Q: A tryptophan lies on a loop of the archaeal signal recognition particle 19 kDa protein, among tyrosines and basic residues. That protein is the target: MRDHSKWVIWPEYLDARRSRKEGRRVPLNLAIPKPTIKEIIKSAKMLDLNPVYVEDKKYPKNWWASKGLVLVDKKASKEKILKMIAQKIRELRST

The starting binder is this helical miniprotein: SLELLILFNLLDDGIDMIMDLLRENPQFQQYIDELKAIREKYEAAEEEGTREAAIAIAEDIIAHAEKVGDDEDVVHYREKAEAILKAAQ

Folding the sequences together gives this model.
Amino acid sequence: MRDHSKWVIWPEYLDARRSRKEGRRVPLNLAIPKPTIKEIIKSAKMLDLNPVYVEDKKYPKNWWASKGLVLVDKKASKEKILKMIAQKIRELRST
Amino acid sequence: SLELLILFNLLDDGIDMIMDLLRENPQFQQYIDELKAIREKYEAAEEEGTREAAIAIAEDIIAHAEKVGDDEDVVHYREKAEAILKAAQ
């Protein structure tokens, strides 16, 4: 079954500790240091993106090496979704 | 398959990272059009969704990086594309 309705979200995309060369895809002022899979899942659920966790041990490991990835619905462009998730995590950490 | 979704995601990210590098450096401007062509082939390959299509894109990225040369960042991206190719095989 192909899942063309999902974006792949690596935690490194959101990580303020990483450069763009190291995988960061959101602006530094929106990024979060050391984002976790749990935070990404919680944020995506709150944004109604129906997240699915995928453990990295089942598939070829990317060179960014993290504890896995999250699949989310393609409800907007990938760039917009990444920024929305990053902002939601910032909000969660502030409360 | 989930493996193929991940492989295509890695290729997608790689093309974007290389495009950023080329656009940020005037000495690489002549290589942009070929990478745009690879981007178009990527879109067809992702829709096809086969392992063979992913391999073909990885090979195109590697060949493109070899033409651009031995700049440290270019070599870095070529090595990443080679790792993706190995994982797909």

How do they meet?

A: Binder helix 1 lies against the target's Val8, Trp10 and Tyr13, while helix 4 reaches its Lys21 and Trp63. All structures and binding effects here are computed, not measured.

Q: How does the binder mutant Glu46Asp/Lys80Phe fare?

A: Glu46 has no steady contact, and Lys80 rests on the target's Trp63. The pair brings a predicted gain and is kept. The pose shifts: Asp46 forms a salt bridge with target Arg2 and backbone hydrogen bonds with Arg2 and His4, while Phe80 packs against target Tyr59 and Pro60. Either the charge pairing or the ring packing could be responsible.

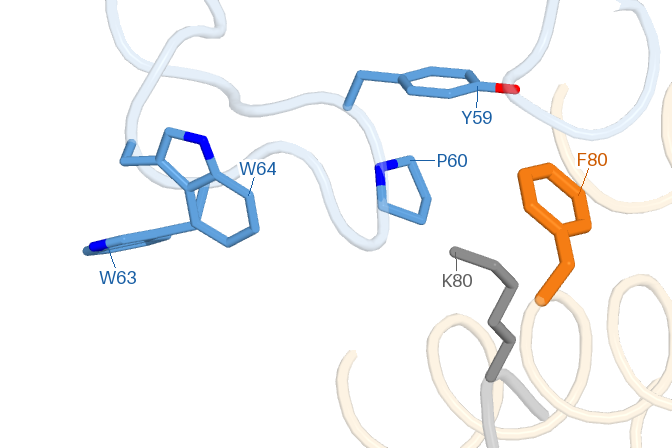
Lys80Phe near target Tyr59, Pro60, Trp63 and Trp64, with the old side chain gray, the new orange and the target blue. Each close-up shows one of several predicted models, with close polar atoms joined by dashes; the discussion ignores those that don't recur across predictions.

Q: What about Glu47Asp/Tyr77Val?

A: The old residues graze the target's His4 and Lys21, respectively. Against the best design so far, this is a large predicted loss. No reliable pose emerges, so the cause is uncertain.

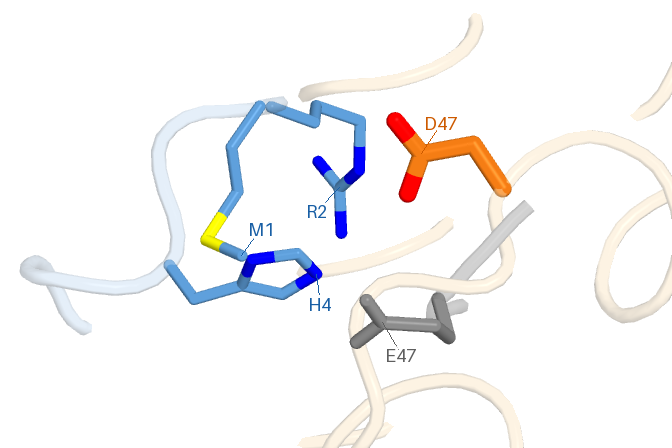
Glu47Asp, overlaid on the earlier pose, near target Met1, Arg2 and His4.

Q: And Ala37Glu/His64Phe/Ala83Glu?

A: Only Ala83 reaches the target, brushing Pro60. A large predicted gain makes this the best design so far. Glu83 packs against target Pro60 and Lys61 and hydrogen-bonds to the Lys61 backbone, and binder Asp13 adds a hydrogen bond to target Tyr59. Glu83's longer reach plausibly helps, though the two edits outside the interface may contribute.

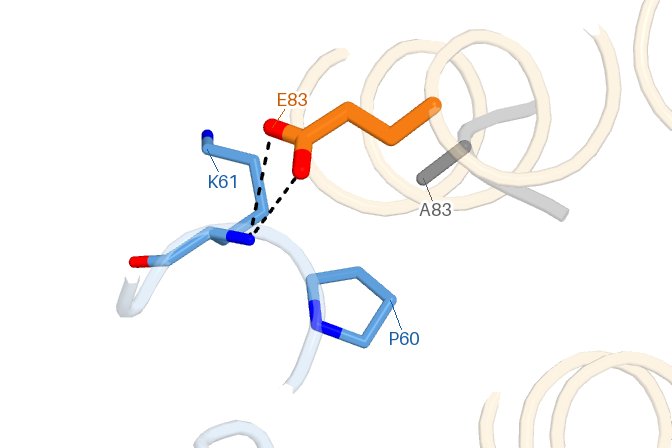
Ala83Glu beside target Pro60 and Lys61.

Q: What does Leu10Ile do?

A: Leu10 nestles against the target's Trp10, Tyr59 and Pro60. The swap gives a predicted loss. Isoleucine keeps the last two but misses Trp10; branching nearer the backbone probably fits this hydrophobic patch less well.

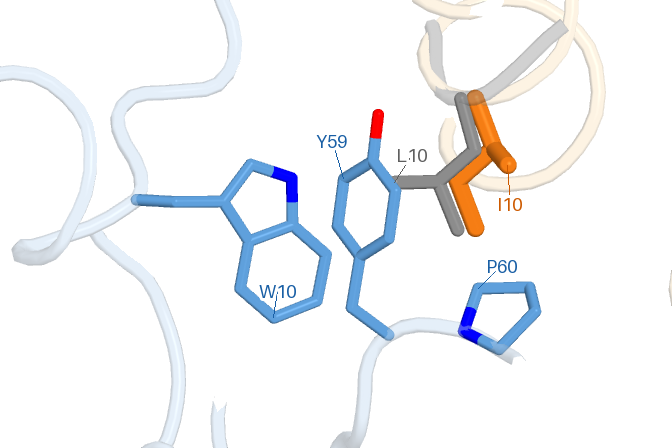
Leu10Ile among target Trp10, Tyr59 and Pro60.

Q: How about Asn9Gln/Asp46Glu/Thr50Phe?

A: Asn9 packs on target Val8 and hydrogen-bonds to Trp10 and Tyr13, Asp46 pairs with target Arg2, and Thr50 has no steady partner. The predicted loss is large. Gln9 bonds instead to target Lys78 and the Lys6 and Val8 backbone, Glu46 loses Arg2, and Phe50 meets target His4. The longer polar side chains may overshoot their former partners.

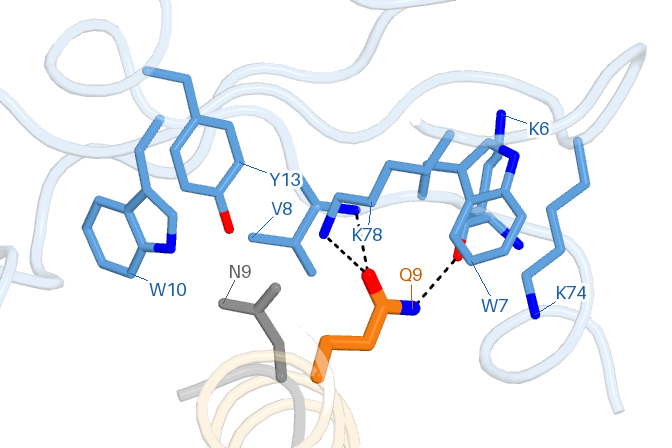
Asn9Gln near target Val8, Trp10, Tyr13 and Lys78.

Q: What happens with Tyr42Glu?

A: Tyr42, on helix 2, makes no lasting target contact. The mutant shows a predicted gain and becomes the best design so far. Glu42 makes none either, and binder Ile6 loses target Trp10, so contacts do not explain the result.

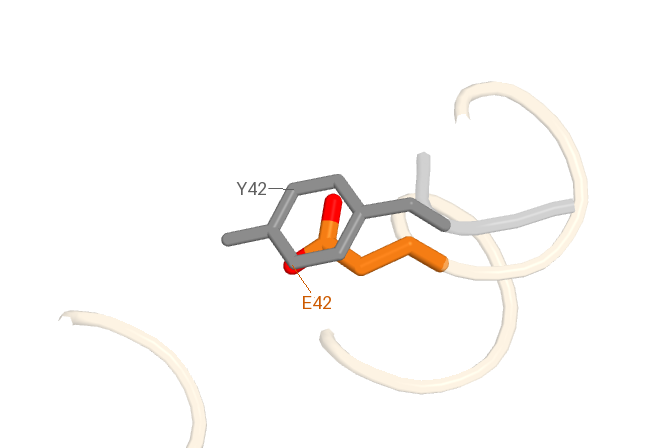
Tyr42Glu, with no target residue close enough to draw.

Q: And Glu3Tyr/Leu5Glu?

A: Glu3 skims the target's Lys57, and Leu5 sits on its Val8. A large loss is predicted. In a shifted pose, Tyr3 lies on target Tyr59 and Pro60, Glu5 bonds to the target's Lys6 backbone, and binder Asn9 loses both hydrogen bonds. A charge probably suits the nonpolar Val8 surface poorly, though Tyr3 may share the blame.

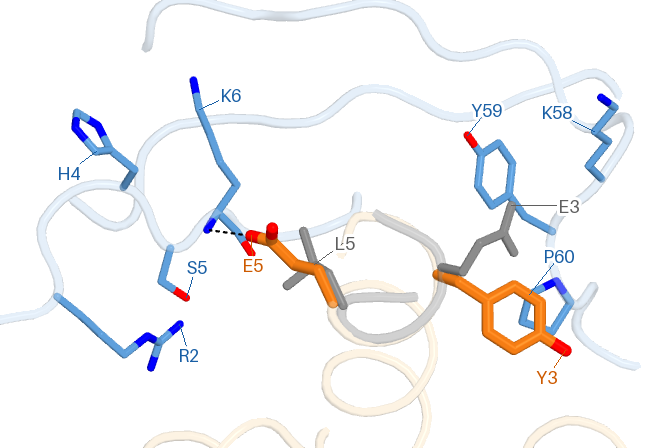
Glu3Tyr/Leu5Glu near target Lys6, Tyr59 and Pro60.

Q: What does Asp13Glu change?

A: Asp13 hydrogen-bonds to the target's Tyr13 and Tyr59 and forms a salt bridge with its Arg25. Lengthening it leads to a predicted loss. Glutamate keeps all these partners, while binder Phe80 slips off target Lys61. The extra carbon may strain the fit, but the contacts say little.

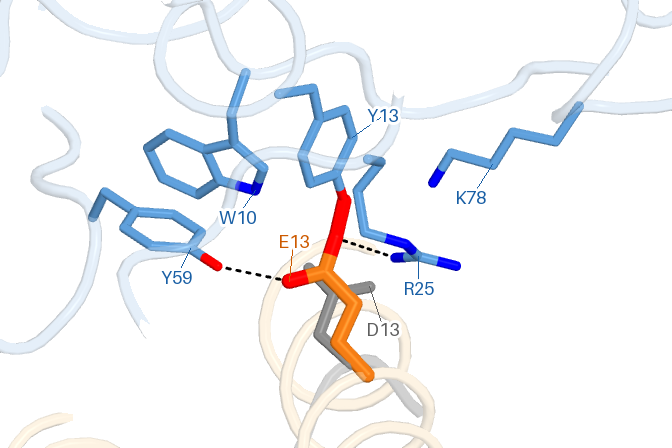
Asp13Glu among target Tyr13, Arg25 and Tyr59.

Q: How does Asn9Ser/Asp13Ser/Lys-free position 80, as Phe80Met, come out?

A: Asn9 and Asp13 supply helix 1's central hydrogen bonds, and Phe80 covers target Tyr59, Pro60 and Lys61. Together the edits cause a large predicted loss. The binder moves: Ser9 loses target Tyr13, Ser13 loses Tyr59 and holds Arg25 by only a hydrogen bond, and Met80 goes to target Trp63. Reduced reach, the missing charge and the missing ring could each matter.

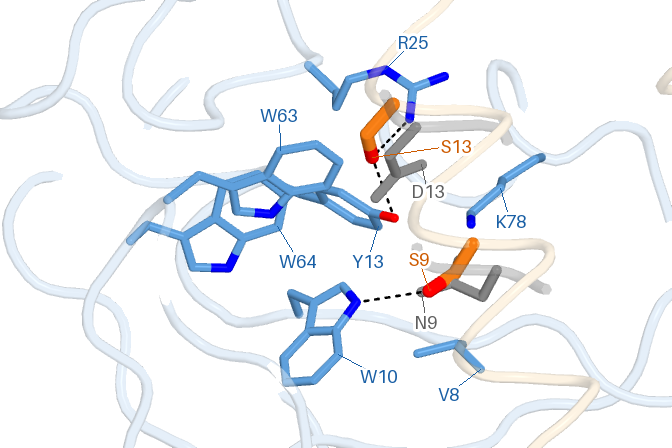
Asn9Ser and Asp13Ser near target Trp10, Tyr13 and Arg25.

Q: What about Ser1Glu/Leu4Phe/Asp46Glu?

A: Ser1 brushes the target's Met1 and Arg2, Leu4 leans on Arg2, and Asp46 engages Arg2 and His4. This mutant registers a predicted loss. None of the new residues holds a steady contact. Glu46 again misses Arg2, suggesting that length matters here as well as charge.

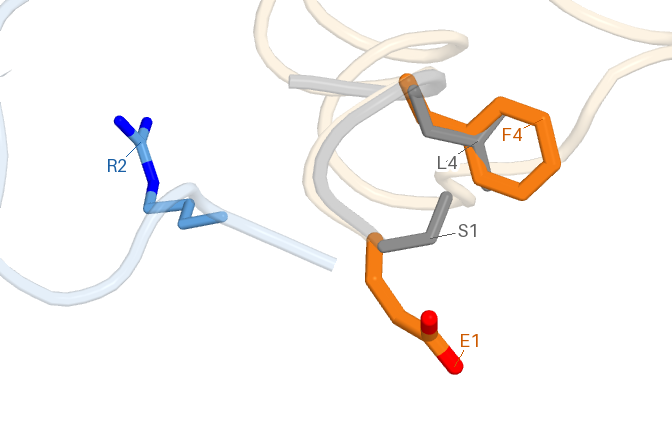
Ser1Glu and Leu4Phe near target Arg2.

Q: And Leu5Lys/Ile6Tyr?

A: Leu5 contacts target Val8, and Ile6 contacts target Lys57 and Leu69. The outcome is a large predicted loss, with no trustworthy pose. Added charge and bulk may disrupt this largely nonpolar packing, but that is conjecture.

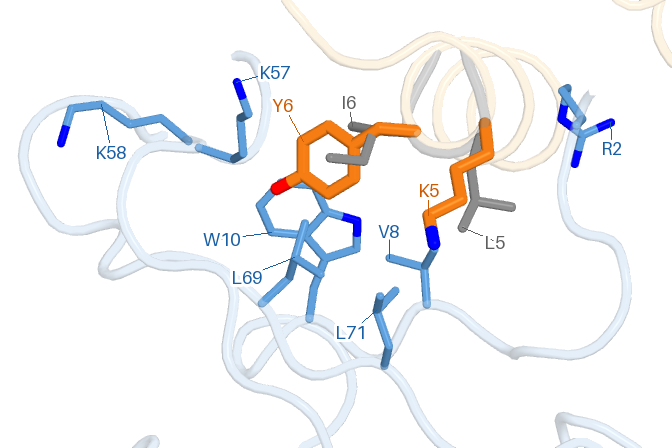
Leu5Lys/Ile6Tyr, overlaid on the earlier pose, near target Val8, Lys57 and Leu69.

Q: What comes of Asp13Ser/Asp16Glu/Glu83Lys?

A: Asp13 holds the target's Tyr13, Tyr59 and Arg25, Asp16 grazes Arg25, and Glu83 grips Pro60 and Lys61. They give way to a large predicted loss. The pose changes, Ser13 keeps only target Tyr13, Glu16 still just grazes Arg25, and Lys83 has no stable partner. Giving up two acids beside basic target residues is probably costly.

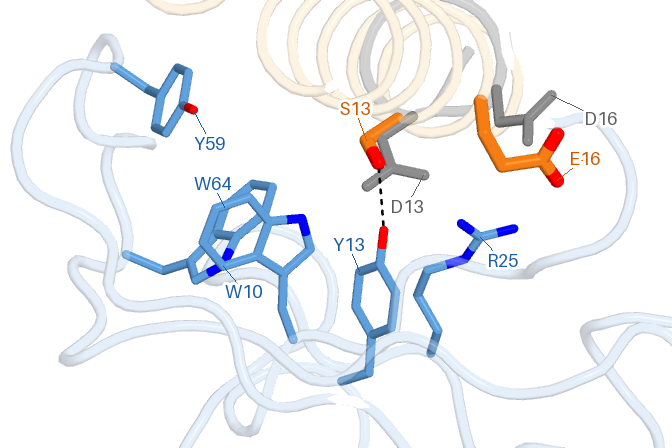
Asp13Ser and Asp16Glu near target Tyr13, Arg25 and Tyr59.

Q: How does Leu10Glu/Asp20Glu do?

A: Leu10 fills the target's Trp10, Tyr59 and Pro60 patch, and Asp20 pairs with target Arg20. The prediction is a loss. Glu20 keeps its salt bridge. Glu10 hydrogen-bonds to target Trp10 but leaves Tyr59, and binder Asn9 loses its own bond to Trp10. A carboxylate seems a poor substitute for leucine among these rings.

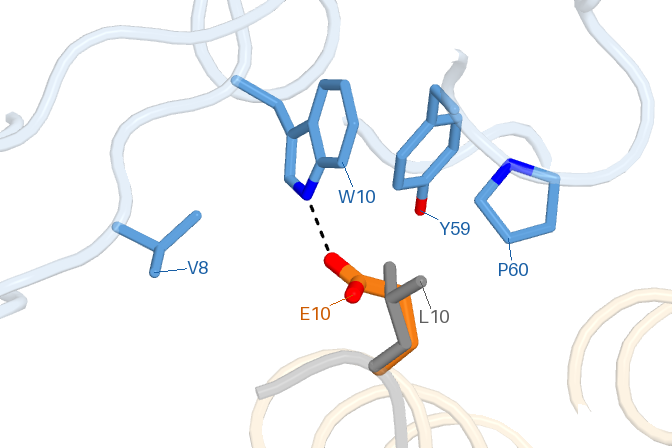
Leu10Glu near target Trp10, Tyr59 and Pro60.

Q: What about Leu4Asp?

A: Leu4 rests against the target's Arg2. Predicted binding is essentially unchanged, and the edit is not kept. Asp4 makes no steady contact, so the leucine's packing appears dispensable.

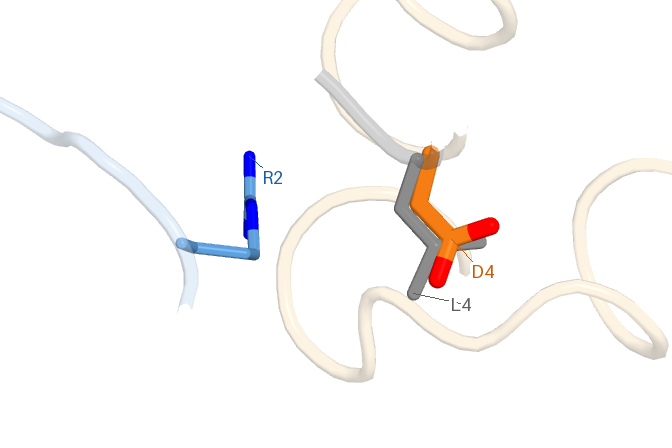
Leu4Asp near target Arg2.

Q: And Ala44Glu?

A: Ala44 has no regular target partner. The edit makes no real predicted difference and is dropped. Glu44 also stays clear of the target, so extra negative charge is not automatically useful.

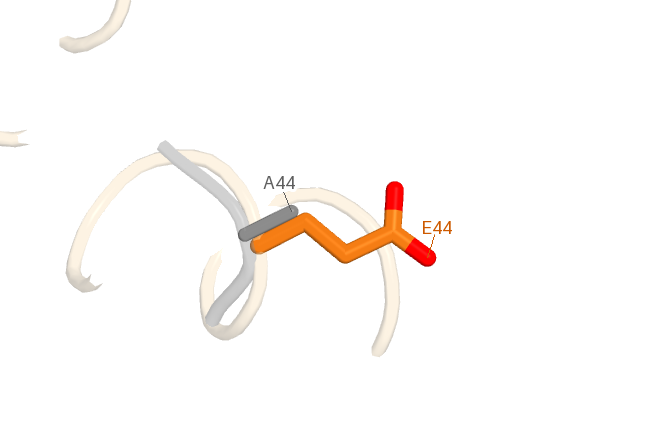
Ala44Glu, with no target residue within drawing range.

Q: What does Asp13Tyr/Glu24Ile do?

A: Asp13 links the target's two tyrosines and Arg25, while Glu24 only skirts target Arg20. A large predicted loss follows. In an altered pose, the new tyrosine packs on target Tyr13, Gly23, Arg25 and Trp64 and bonds to the Arg20 and Gly23 backbone; Ile24 has no steady contact. Broader packing apparently cannot replace a compact acid.

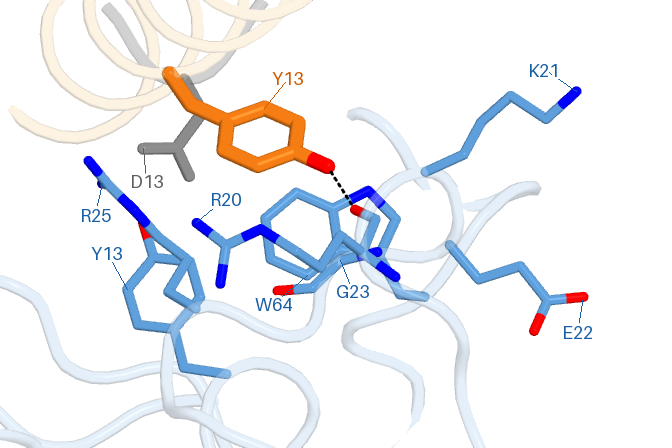
Asp13Tyr near target Tyr13, Gly23, Arg25 and Trp64.

Q: How about Phe80Ile/Glu83Lys?

A: Both old residues lie on the target's Pro60 and Lys61, with Phe80 also reaching Tyr59. Replacing them produces a large predicted loss. The binder shifts, neither replacement holds the target, and binder Glu79 loses its salt bridge to target Lys61. Isoleucine lacks the flat ring, and lysine may repel Lys61.

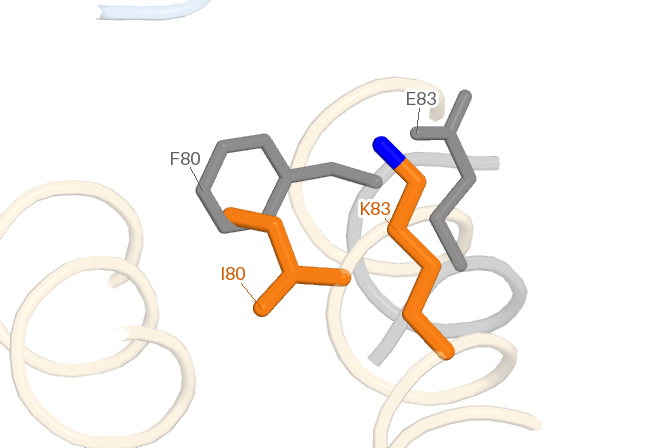
Phe80Ile/Glu83Lys, with the old binder overlaid on the new pose and no target residue near enough to draw.

Q: And Leu5Val/Glu83Tyr?

A: Leu5 packs against target Val8, and Glu83 bonds to the target's Lys61 backbone. Here the predicted loss is large. Val5 hardly reaches Val8, and Tyr83 retains only target Pro60. Both the shorter side chain and the lost hydrogen bond could contribute.

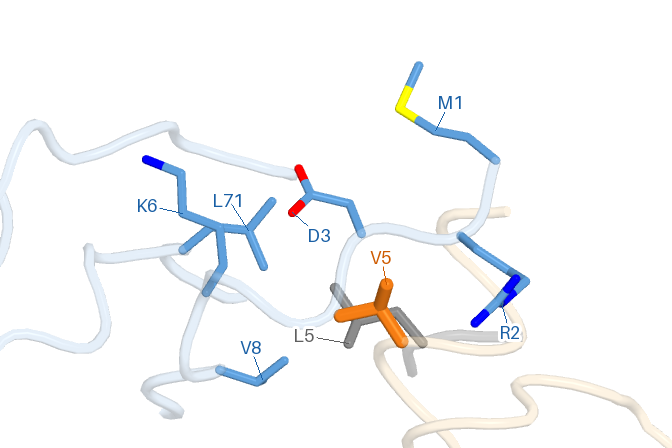
Leu5Val near target Lys6, Val8 and Leu71.

Q: What does Tyr77Phe do?

A: Tyr77 lies against the target's Lys21. Removing its hydroxyl yields a large predicted loss. Phe77 no longer holds that contact. The hydroxyl may help position the ring, though the contacts hardly explain so big an effect.

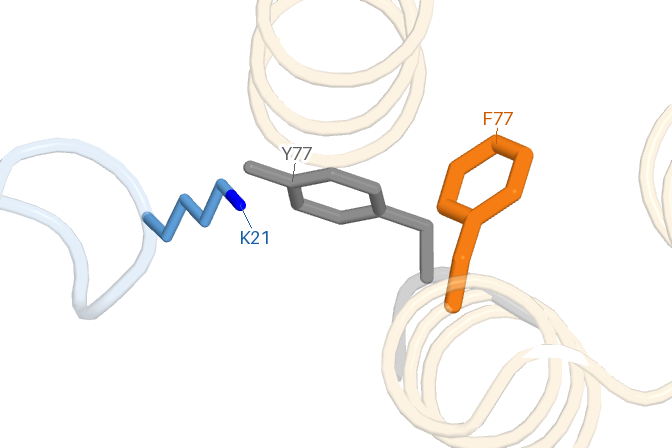
Tyr77Phe beside target Lys21.

Q: Which design is best overall?

A: The one carrying Ala37Glu/Tyr42Glu/Glu46Asp/His64Phe/Lys80Phe/Ala83Glu, a large predicted gain over the start with a confidently modelled interface: SLELLILFNLLDDGIDMIMDLLRENPQFQQYIDELKEIREKEEAADEEGTREAAIAIAEDIIAFAEKVGDDEDVVHYREFAEEILKAAQ

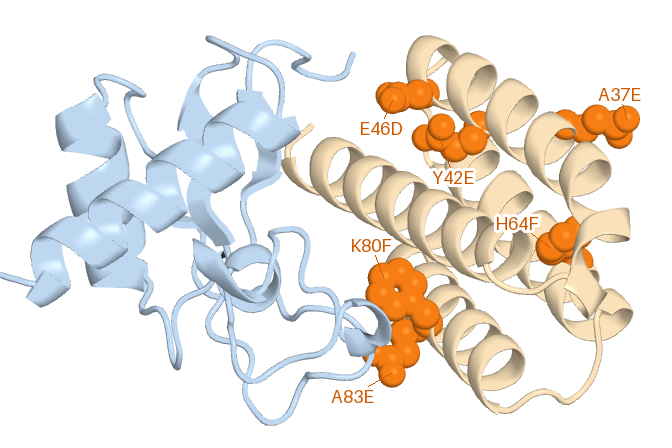
The final complex, target pale blue and binder pale orange, with changed side chains as orange spheres.

Q: What does this target want from a binder?

A: On helix 1, the predictions favor nonpolar Leu5 and Ile6 against the target's Val8 and Leu69, and Leu10 in its Trp10, Tyr59 and Pro60 patch. They favor short polar side chains alongside: Asn9 for target Trp10 and Tyr13, and Asp13 for target Tyr13, Tyr59 and Arg25. On helix 2, Asp46 suits target Arg2. On helix 4, they favor Tyr77 against target Lys21, with aromatic Phe80 and acidic Glu83 on the target's Tyr59 to Lys61 loop.

They disfavor charges at binder positions 5 and 10, lysine at 83, and resizing at 9, 13 or 46, although much of this rests on combined edits. Even Leu10Ile, Asp13Glu and Tyr77Phe are predicted losses on their own, so similar chemistry is no substitute for a close fit.